Reading a minibinder's interface with a PIN domain

The binder covers a patch of a PIN domain-containing protein where helices meet strands. Leucines, isoleucines and tryptophan give this surface a hydrophobic character, mixed with polar and charged side chains.

Target sequence: MKLLLDTSFILELKKKNEMAIDALRRESEEAEDILVSSLTEYELLVGAYYLWLKKRDAGEKIWLDNLLTWLTVRELDERAIKRAAEIRAEALMEGVVLPDMDLLIAVTAEPPAKLLTFDEDHEKMKKLLEKKGVKVLFLNLKQS

Starting design, a helical minibinder of 63 residues: SIYEELKEELEEVMKESDDDDEDDEDAEERRRKLRILFFRARVLIENEEEKERLLEELIRAMQ

Backbone model:
Amino acid sequence: MKLLLDTSFILELKKKNEMAIDALRRESEEAEDILVSSLTEYELLVGAYYLWLKKRDAGEKIWLDNLLTWLTVRELDERAIKRAAEIRAEALMEGVVLPDMDLLIAVTAEPPAKLLTFDEDHEKMKKLLEKKGVKVLFLNLKQS
Amino acid sequence: SIYEELKEELEEVMKESDDDDEDDEDAEERRRKLRILFFRARVLIENEEEKERLLEELIRAMQ
């Protein structure tokens, strides 16, 4: 099973949140790969560049470079775009507009994959993602 | 312990690399396994001395 870590999960690992660490320990034991989306890289880079521009502090960029050296950064390919489009169209048929960034991140990995996230938006699209072979492990900070 | 478990996994990965006939796909899979081990060691090992020891060994294995 490939693991896909979204932006929210990465940030909680950085904070050493015990829920994130425990989930990673369990799920990574037999993981075939541990991936991040290039869109997650984008979101983290925005924060790093903002800190540099505001304070001339490179600390977030250095942290991000070190993190991504050891993870597979996956780009969106044509198959991922088609998966996202199908899911978004199904949601529209139900009168639901899904957040595009979260959806595109969630389909980045080739199925079968498991998405680890603290973002409730991913949990809301869970059933649609599971139809495409993407399981969602949602960790709720408010219940810990 | 987590250190001992990851150390054993590293040793298993390195045994697979003893074959001089390793092709590009086998080498890429080995590098992927080593990257996963590095990330898990960095995040999961609490004892700093054990963590640094294993991370150094992993860096050498990737060279």
């Amino acid at each position: 099973m490939k693991l896909l870590l979204d932006t929210s999960f990465i940030l909680e690992l950085k904070k050493k949140n015990e829920m994130a660490i425990d989930a990673l320990r369990r799920e990574s034991e037999e993981a075939e790969d541990i991936l991040v989306s290039s869109l997650t890289e984008y979101e983290l880079l925005v924060g790093a560049y903002y800190l540099w521009l505001k304070k001339r502090d490179a600390g977030e960029k250095i942290w991000l470079d070190n993190l991504l050296t050891w993870l597979t950064v996956r780009e969106l390919d044509e198959r991922a775009i088609k998966r996202a489009a199908e899911i978004r169209a199904e949601a529209l048929m139900e009168g639901v507009v899904l957040p595009d960034m979260d959806l595109l991140i969630a389909v980045t990995a080739e199925p079968p994959a498991k998405l680890l996230t603290f973002d409730e938006d991913h949990e809301k699209m869970k059933k649609l993602l599971e139809k495409k072979g993407v399981k969602v492990l949602f960790l709720n900070l408010k219940q810990s | 312990s987590i250190y001992e478990e990851l150390k054993e996994e590293l040793e298993e990965v390195m045994k697979e690399s003893d074959d001089d006939d390793e092709d590009d796909e086998d080498a890429e899979e080995r590098r992927r396994k080593l990257r996963i081990l590095f990330f898990r060691a960095r995040v999961l090992i609490e004892n700093e001395e054990e963590k640094e020891r294993l991370l150094e060994e992993l860096i050498r294995a990737m060279q």

All structures and binding effects here are computed predictions, not measurements. Each trial makes one mutation in the incumbent, the best design so far, and is judged against it.

Q: What does isoleucine in place of Met62, in the binder's third helix, do?

A: It is predicted to be neutral, and methionine stays. Both side chains rest against target Trp70, so this contact seems to accept either hydrophobic shape.

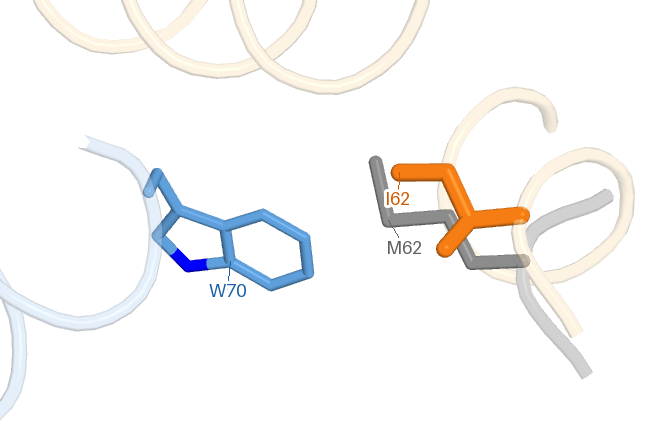
Isoleucine (orange) in place of Met62 (gray), with target Trp70 (blue). Only one of the repeated predictions is pictured each time, with dashes for its possible hydrogen bonds; a bond that most other predictions lack is treated as absent in the text.

Q: What about leucine in place of Ile36, in the binder's second helix?

A: This is a predicted loss. Ile36 lies against target Asp33 and Ile34, whereas the leucine variant cannot be placed reliably. The two side chains are the same size, so the position of the branch may matter.

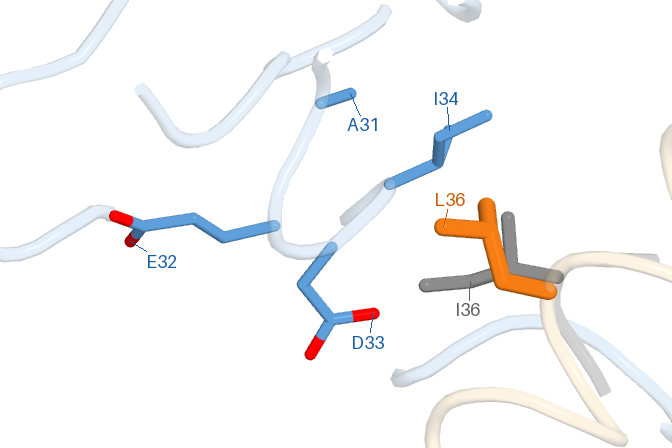
Leucine in place of Ile36, with target Asp33 and Ile34.

Q: And tyrosine in place of Ile36?

A: It is predicted to be strongly deleterious. The variant's position on the target is uncertain, but a bulky ring plausibly crowds the strand carrying Asp33 and Ile34.

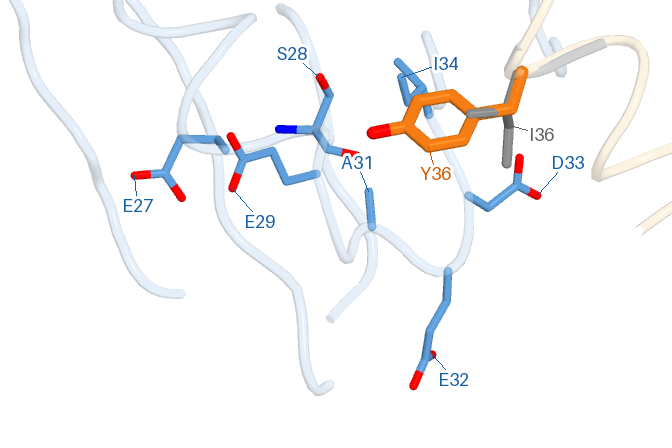
Tyrosine in place of Ile36, overlaid on the incumbent's pose, with target Ser28, Asp33 and Ile34.

Q: How does histidine in place of Arg40, one turn along, fare?

A: It is predicted to diminish binding greatly. Arg40 both lies against target Ser28 and hydrogen-bonds to it. The variant yields no trustworthy complex, perhaps because a short, rigid ring cannot reproduce that reach.

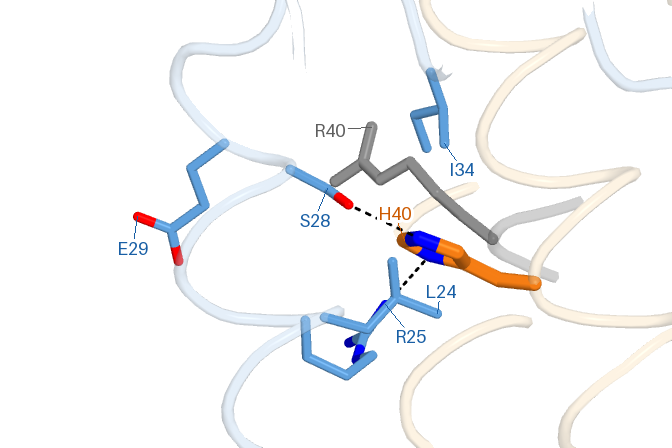
Histidine in place of Arg40, with target Arg25, Ser28 and Glu29.

Q: What follows from valine in place of Arg35, also in the second helix?

A: The mutation is predicted to be harmful. Arg35 leans on target Trp70 and hydrogen-bonds to Thr72. Valine's contacts are uncertain, but its short, nonpolar side chain cannot form that bond, a likely cost.

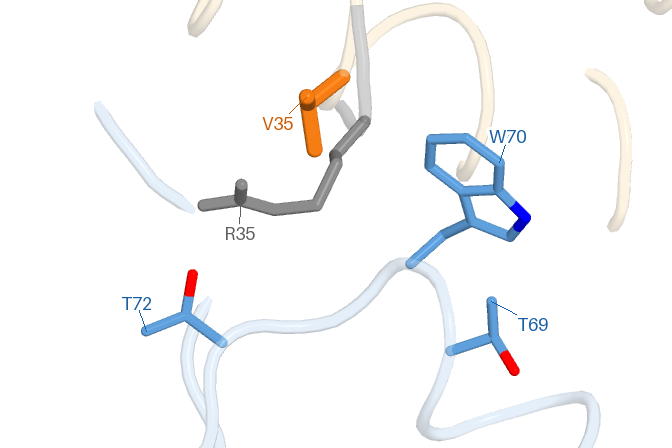
Valine in place of Arg35, with target Trp70 and Thr72.

Q: What happens with leucine in place of Val43, further along that helix?

A: A large loss is predicted. Val43 meets target Leu24, and the variant has no dependable placement. Leucine is also hydrophobic, so its extra length or different branching is the probable trouble.

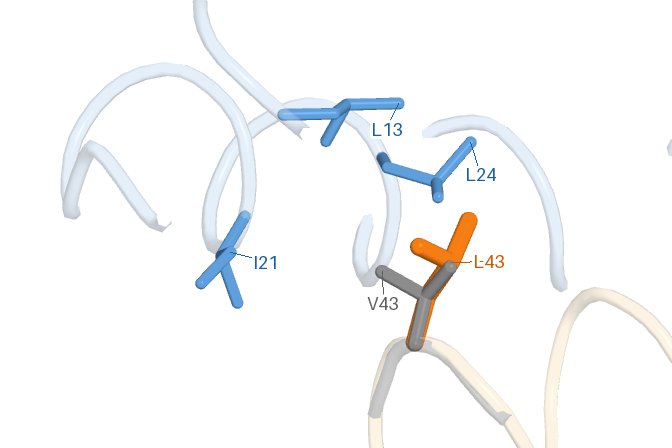
Leucine in place of Val43, overlaid on the incumbent's pose, with target Leu13, Ile21 and Leu24.

Q: What about proline in place of the neighbouring Arg42?

A: It is predicted to be very harmful. Arg42 touches target Asn66, while the variant's arrangement is unresolved. Proline lacks the backbone hydrogen that a helix uses for bonding, so it may distort the helix bearing most of the interface.

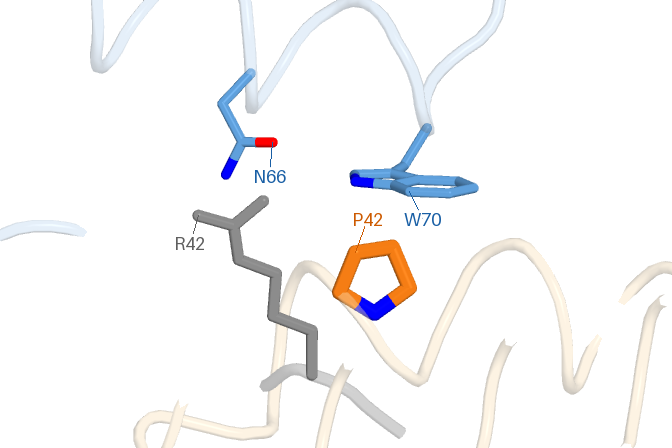
Proline in place of Arg42, with target Asn66 and Trp70.

Q: How does the second helix take valine in place of Leu44?

A: The change is predicted to diminish binding. Leu44 rests against target Arg25, whose hydrocarbon stem can offer a nonpolar surface. Valine may be too short to reach it, though the modelled complex is too uncertain to tell.

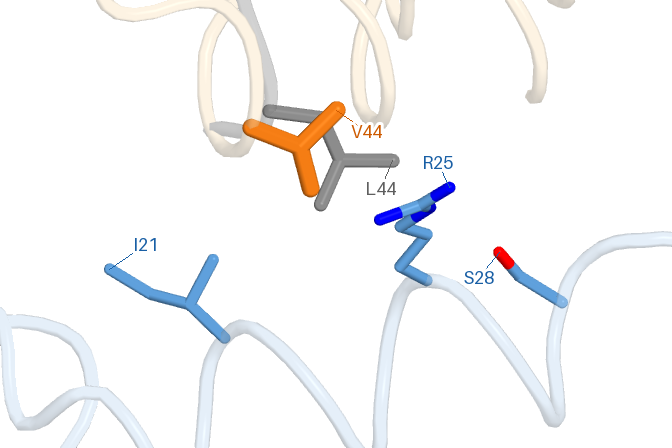
Valine in place of Leu44, with target Ile21, Arg25 and Ser28.

Q: What does methionine in place of Arg40 do?

A: It brings a large predicted loss, with no reliable binding geometry. Methionine is long and flexible but cannot donate arginine's hydrogen bond to target Ser28, which suggests that length alone is insufficient.

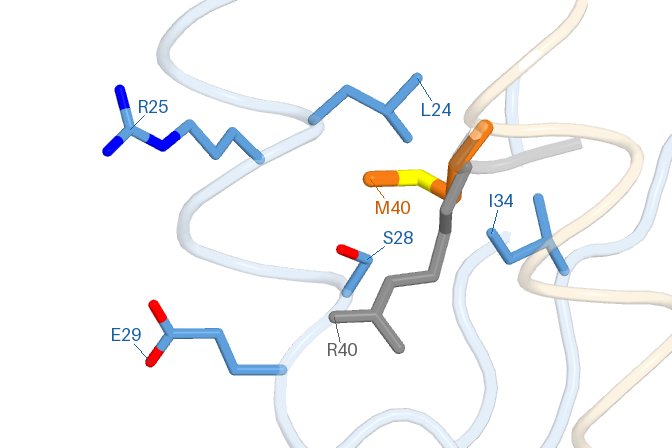
Methionine in place of Arg40, with target Leu24, Ser28 and Glu29.

Q: What comes of alanine in place of Ile36?

A: It is predicted to be deleterious. The variant cannot be positioned with confidence, and a lone methyl group probably gives up much of isoleucine's contact with target Asp33 and Ile34.

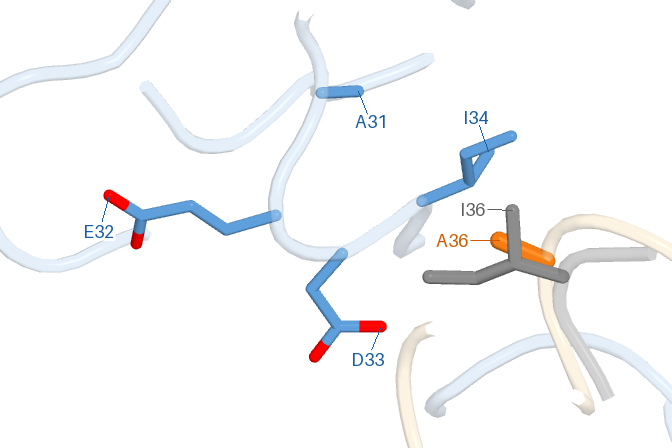
Alanine in place of Ile36, with target Asp33 and Ile34.

Q: And glutamine in place of Arg40?

A: The predicted loss is large, and the pose doubtful. Glutamine could in principle hydrogen-bond to target Ser28, yet it fares poorly, as histidine and methionine do. Arginine's combination of reach, hydrogen bonding and positive charge may be what counts.

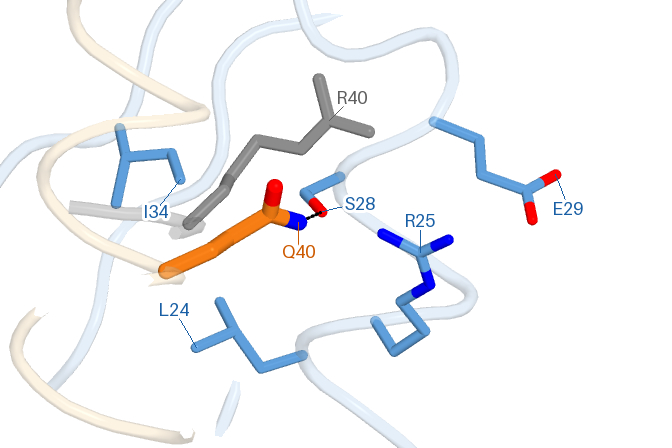
Glutamine in place of Arg40, with target Ser28 and Glu29.

Q: How does valine in place of Ile36 fare?

A: It is predicted to be beneficial, and this variant replaces the starting design as the incumbent. Valine touches target Asp33 and Ile34 just as isoleucine does, so the contacts do not explain the gain. Both branch at the beta carbon, next to the backbone, unlike leucine, tyrosine and alanine. The site may prefer that shape, with valine the neater fit.

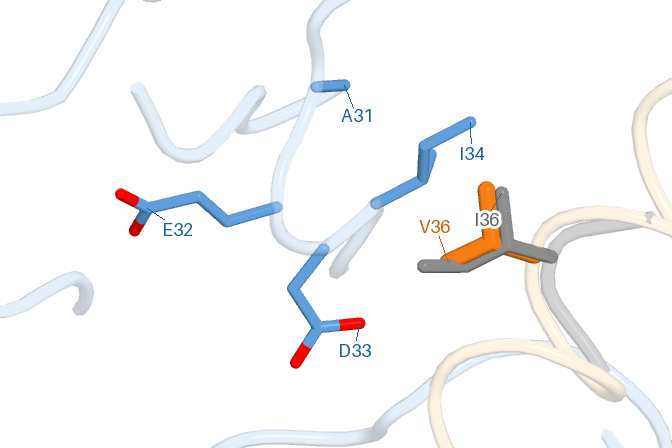
Valine in place of Ile36, with target Asp33 and Ile34.

Q: What happens with valine in place of Phe39, in the second helix?

A: It is predicted to diminish binding sharply. Phe39 nestles among target Leu5, Leu24, Ile34 and Leu71. The variant has no credible placement, and valine presumably leaves this hydrophobic pocket underfilled.

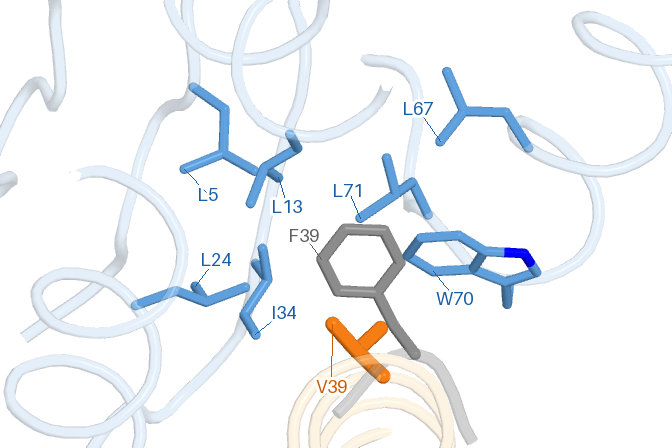
Valine in place of Phe39, with target Leu5, Leu24, Ile34 and Leu71.

Q: What about arginine in place of Ile59, in the third helix?

A: This is a predicted gain, so Arg59 joins Val36 in the incumbent. Neither side chain keeps a consistent hold on the target in this comparison, so contacts offer no explanation. A charged residue might simply suit this part of the binder better.

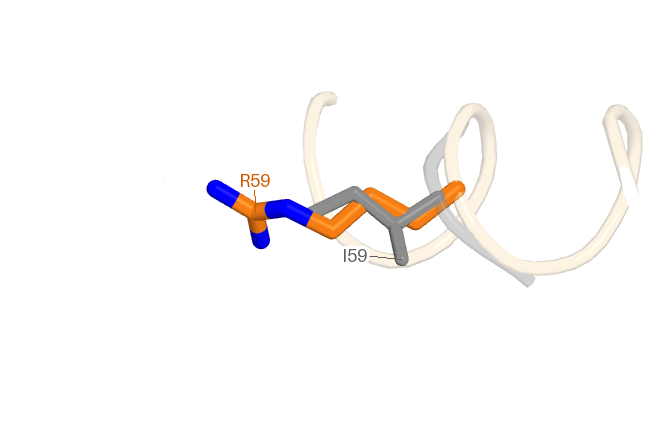
Arginine in place of Ile59, with no target residue near enough to draw.

Q: What does phenylalanine in place of Arg42 do?

A: It is predicted to be strongly deleterious. In the incumbent, Arg42 lies against target Asn66 and hydrogen-bonds to its backbone. Phenylalanine keeps the packing but drops the bond. Proline cannot supply it either, so both results are consistent with a need for a donor here.

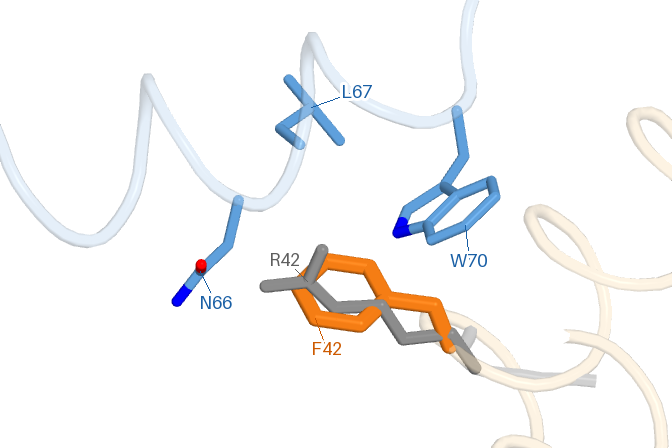
Phenylalanine in place of Arg42, with target Asn66, Leu67 and Trp70.

Q: What follows from glycine in place of Phe38, in the second helix?

A: It is predicted to boost binding and is carried forward. Phe38 presses on target Trp70, which glycine only grazes. Elsewhere, binder Phe39 gains contact with target Trp70, binder Arg42 with Leu67, and binder Val43 with Leu13. Binder Glu5 loses a salt bridge to target Arg25, and binder Arg32 and Arg42 lose their hydrogen bonds to the target backbone at Glu32 and Asn66, respectively. Removing the ring may let the helix settle into better hydrophobic packing, which apparently outweighs those polar links, even the one from Arg42.

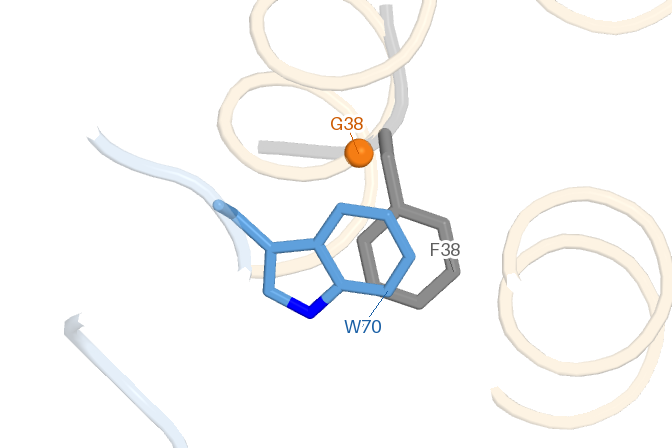
Glycine in place of Phe38, with target Trp70.

The best design overall carries valine in place of Ile36, glycine in place of Phe38 and arginine in place of Ile59. It shows a large predicted gain over the start, and its interface is modelled with confidence.

Final sequence: SIYEELKEELEEVMKESDDDDEDDEDAEERRRKLRVLGFRARVLIENEEEKERLLEELRRAMQ

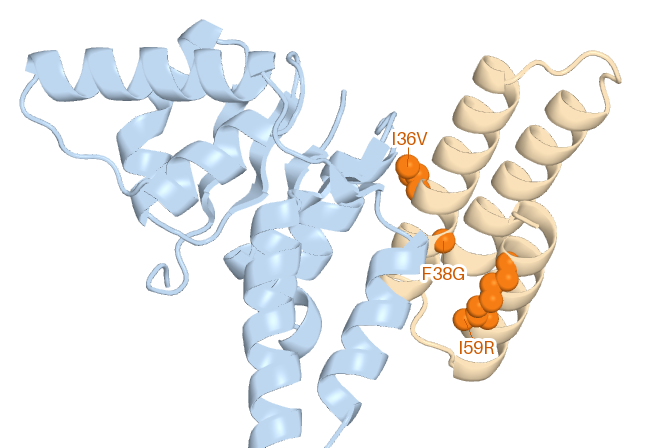
The whole final complex, with the target pale blue, the binder pale orange and the side chains that differ from the start as orange spheres.

Against this target, the predictions favor an interface carried by the binder's second helix. Position 39 wants a large hydrophobic side chain, with phenylalanine reaching target Leu5, Leu13, Leu24, Ile34, Leu67, Trp70 and Leu71. Compact valines suit position 36, against target Asp33 and Ile34, and position 43, against target Leu13 and Leu24. Leucine is preferred to valine at 44, beside target Arg25.

Arginine is favored over the alternatives tried at binder positions 35 and 40, where it hydrogen-bonds to target Thr72 and Ser28, and at 42, where it ends up against target Leu67. Glycine is preferred to phenylalanine at 38, leaving target Trp70 to binder Arg35, Phe39, Leu55, Leu58 and Arg59. The predictions argue against replacing the arginines at 35, 40 and 42, shrinking Phe39, lengthening Val43, giving up beta branching at 36, or putting proline into the contact helix.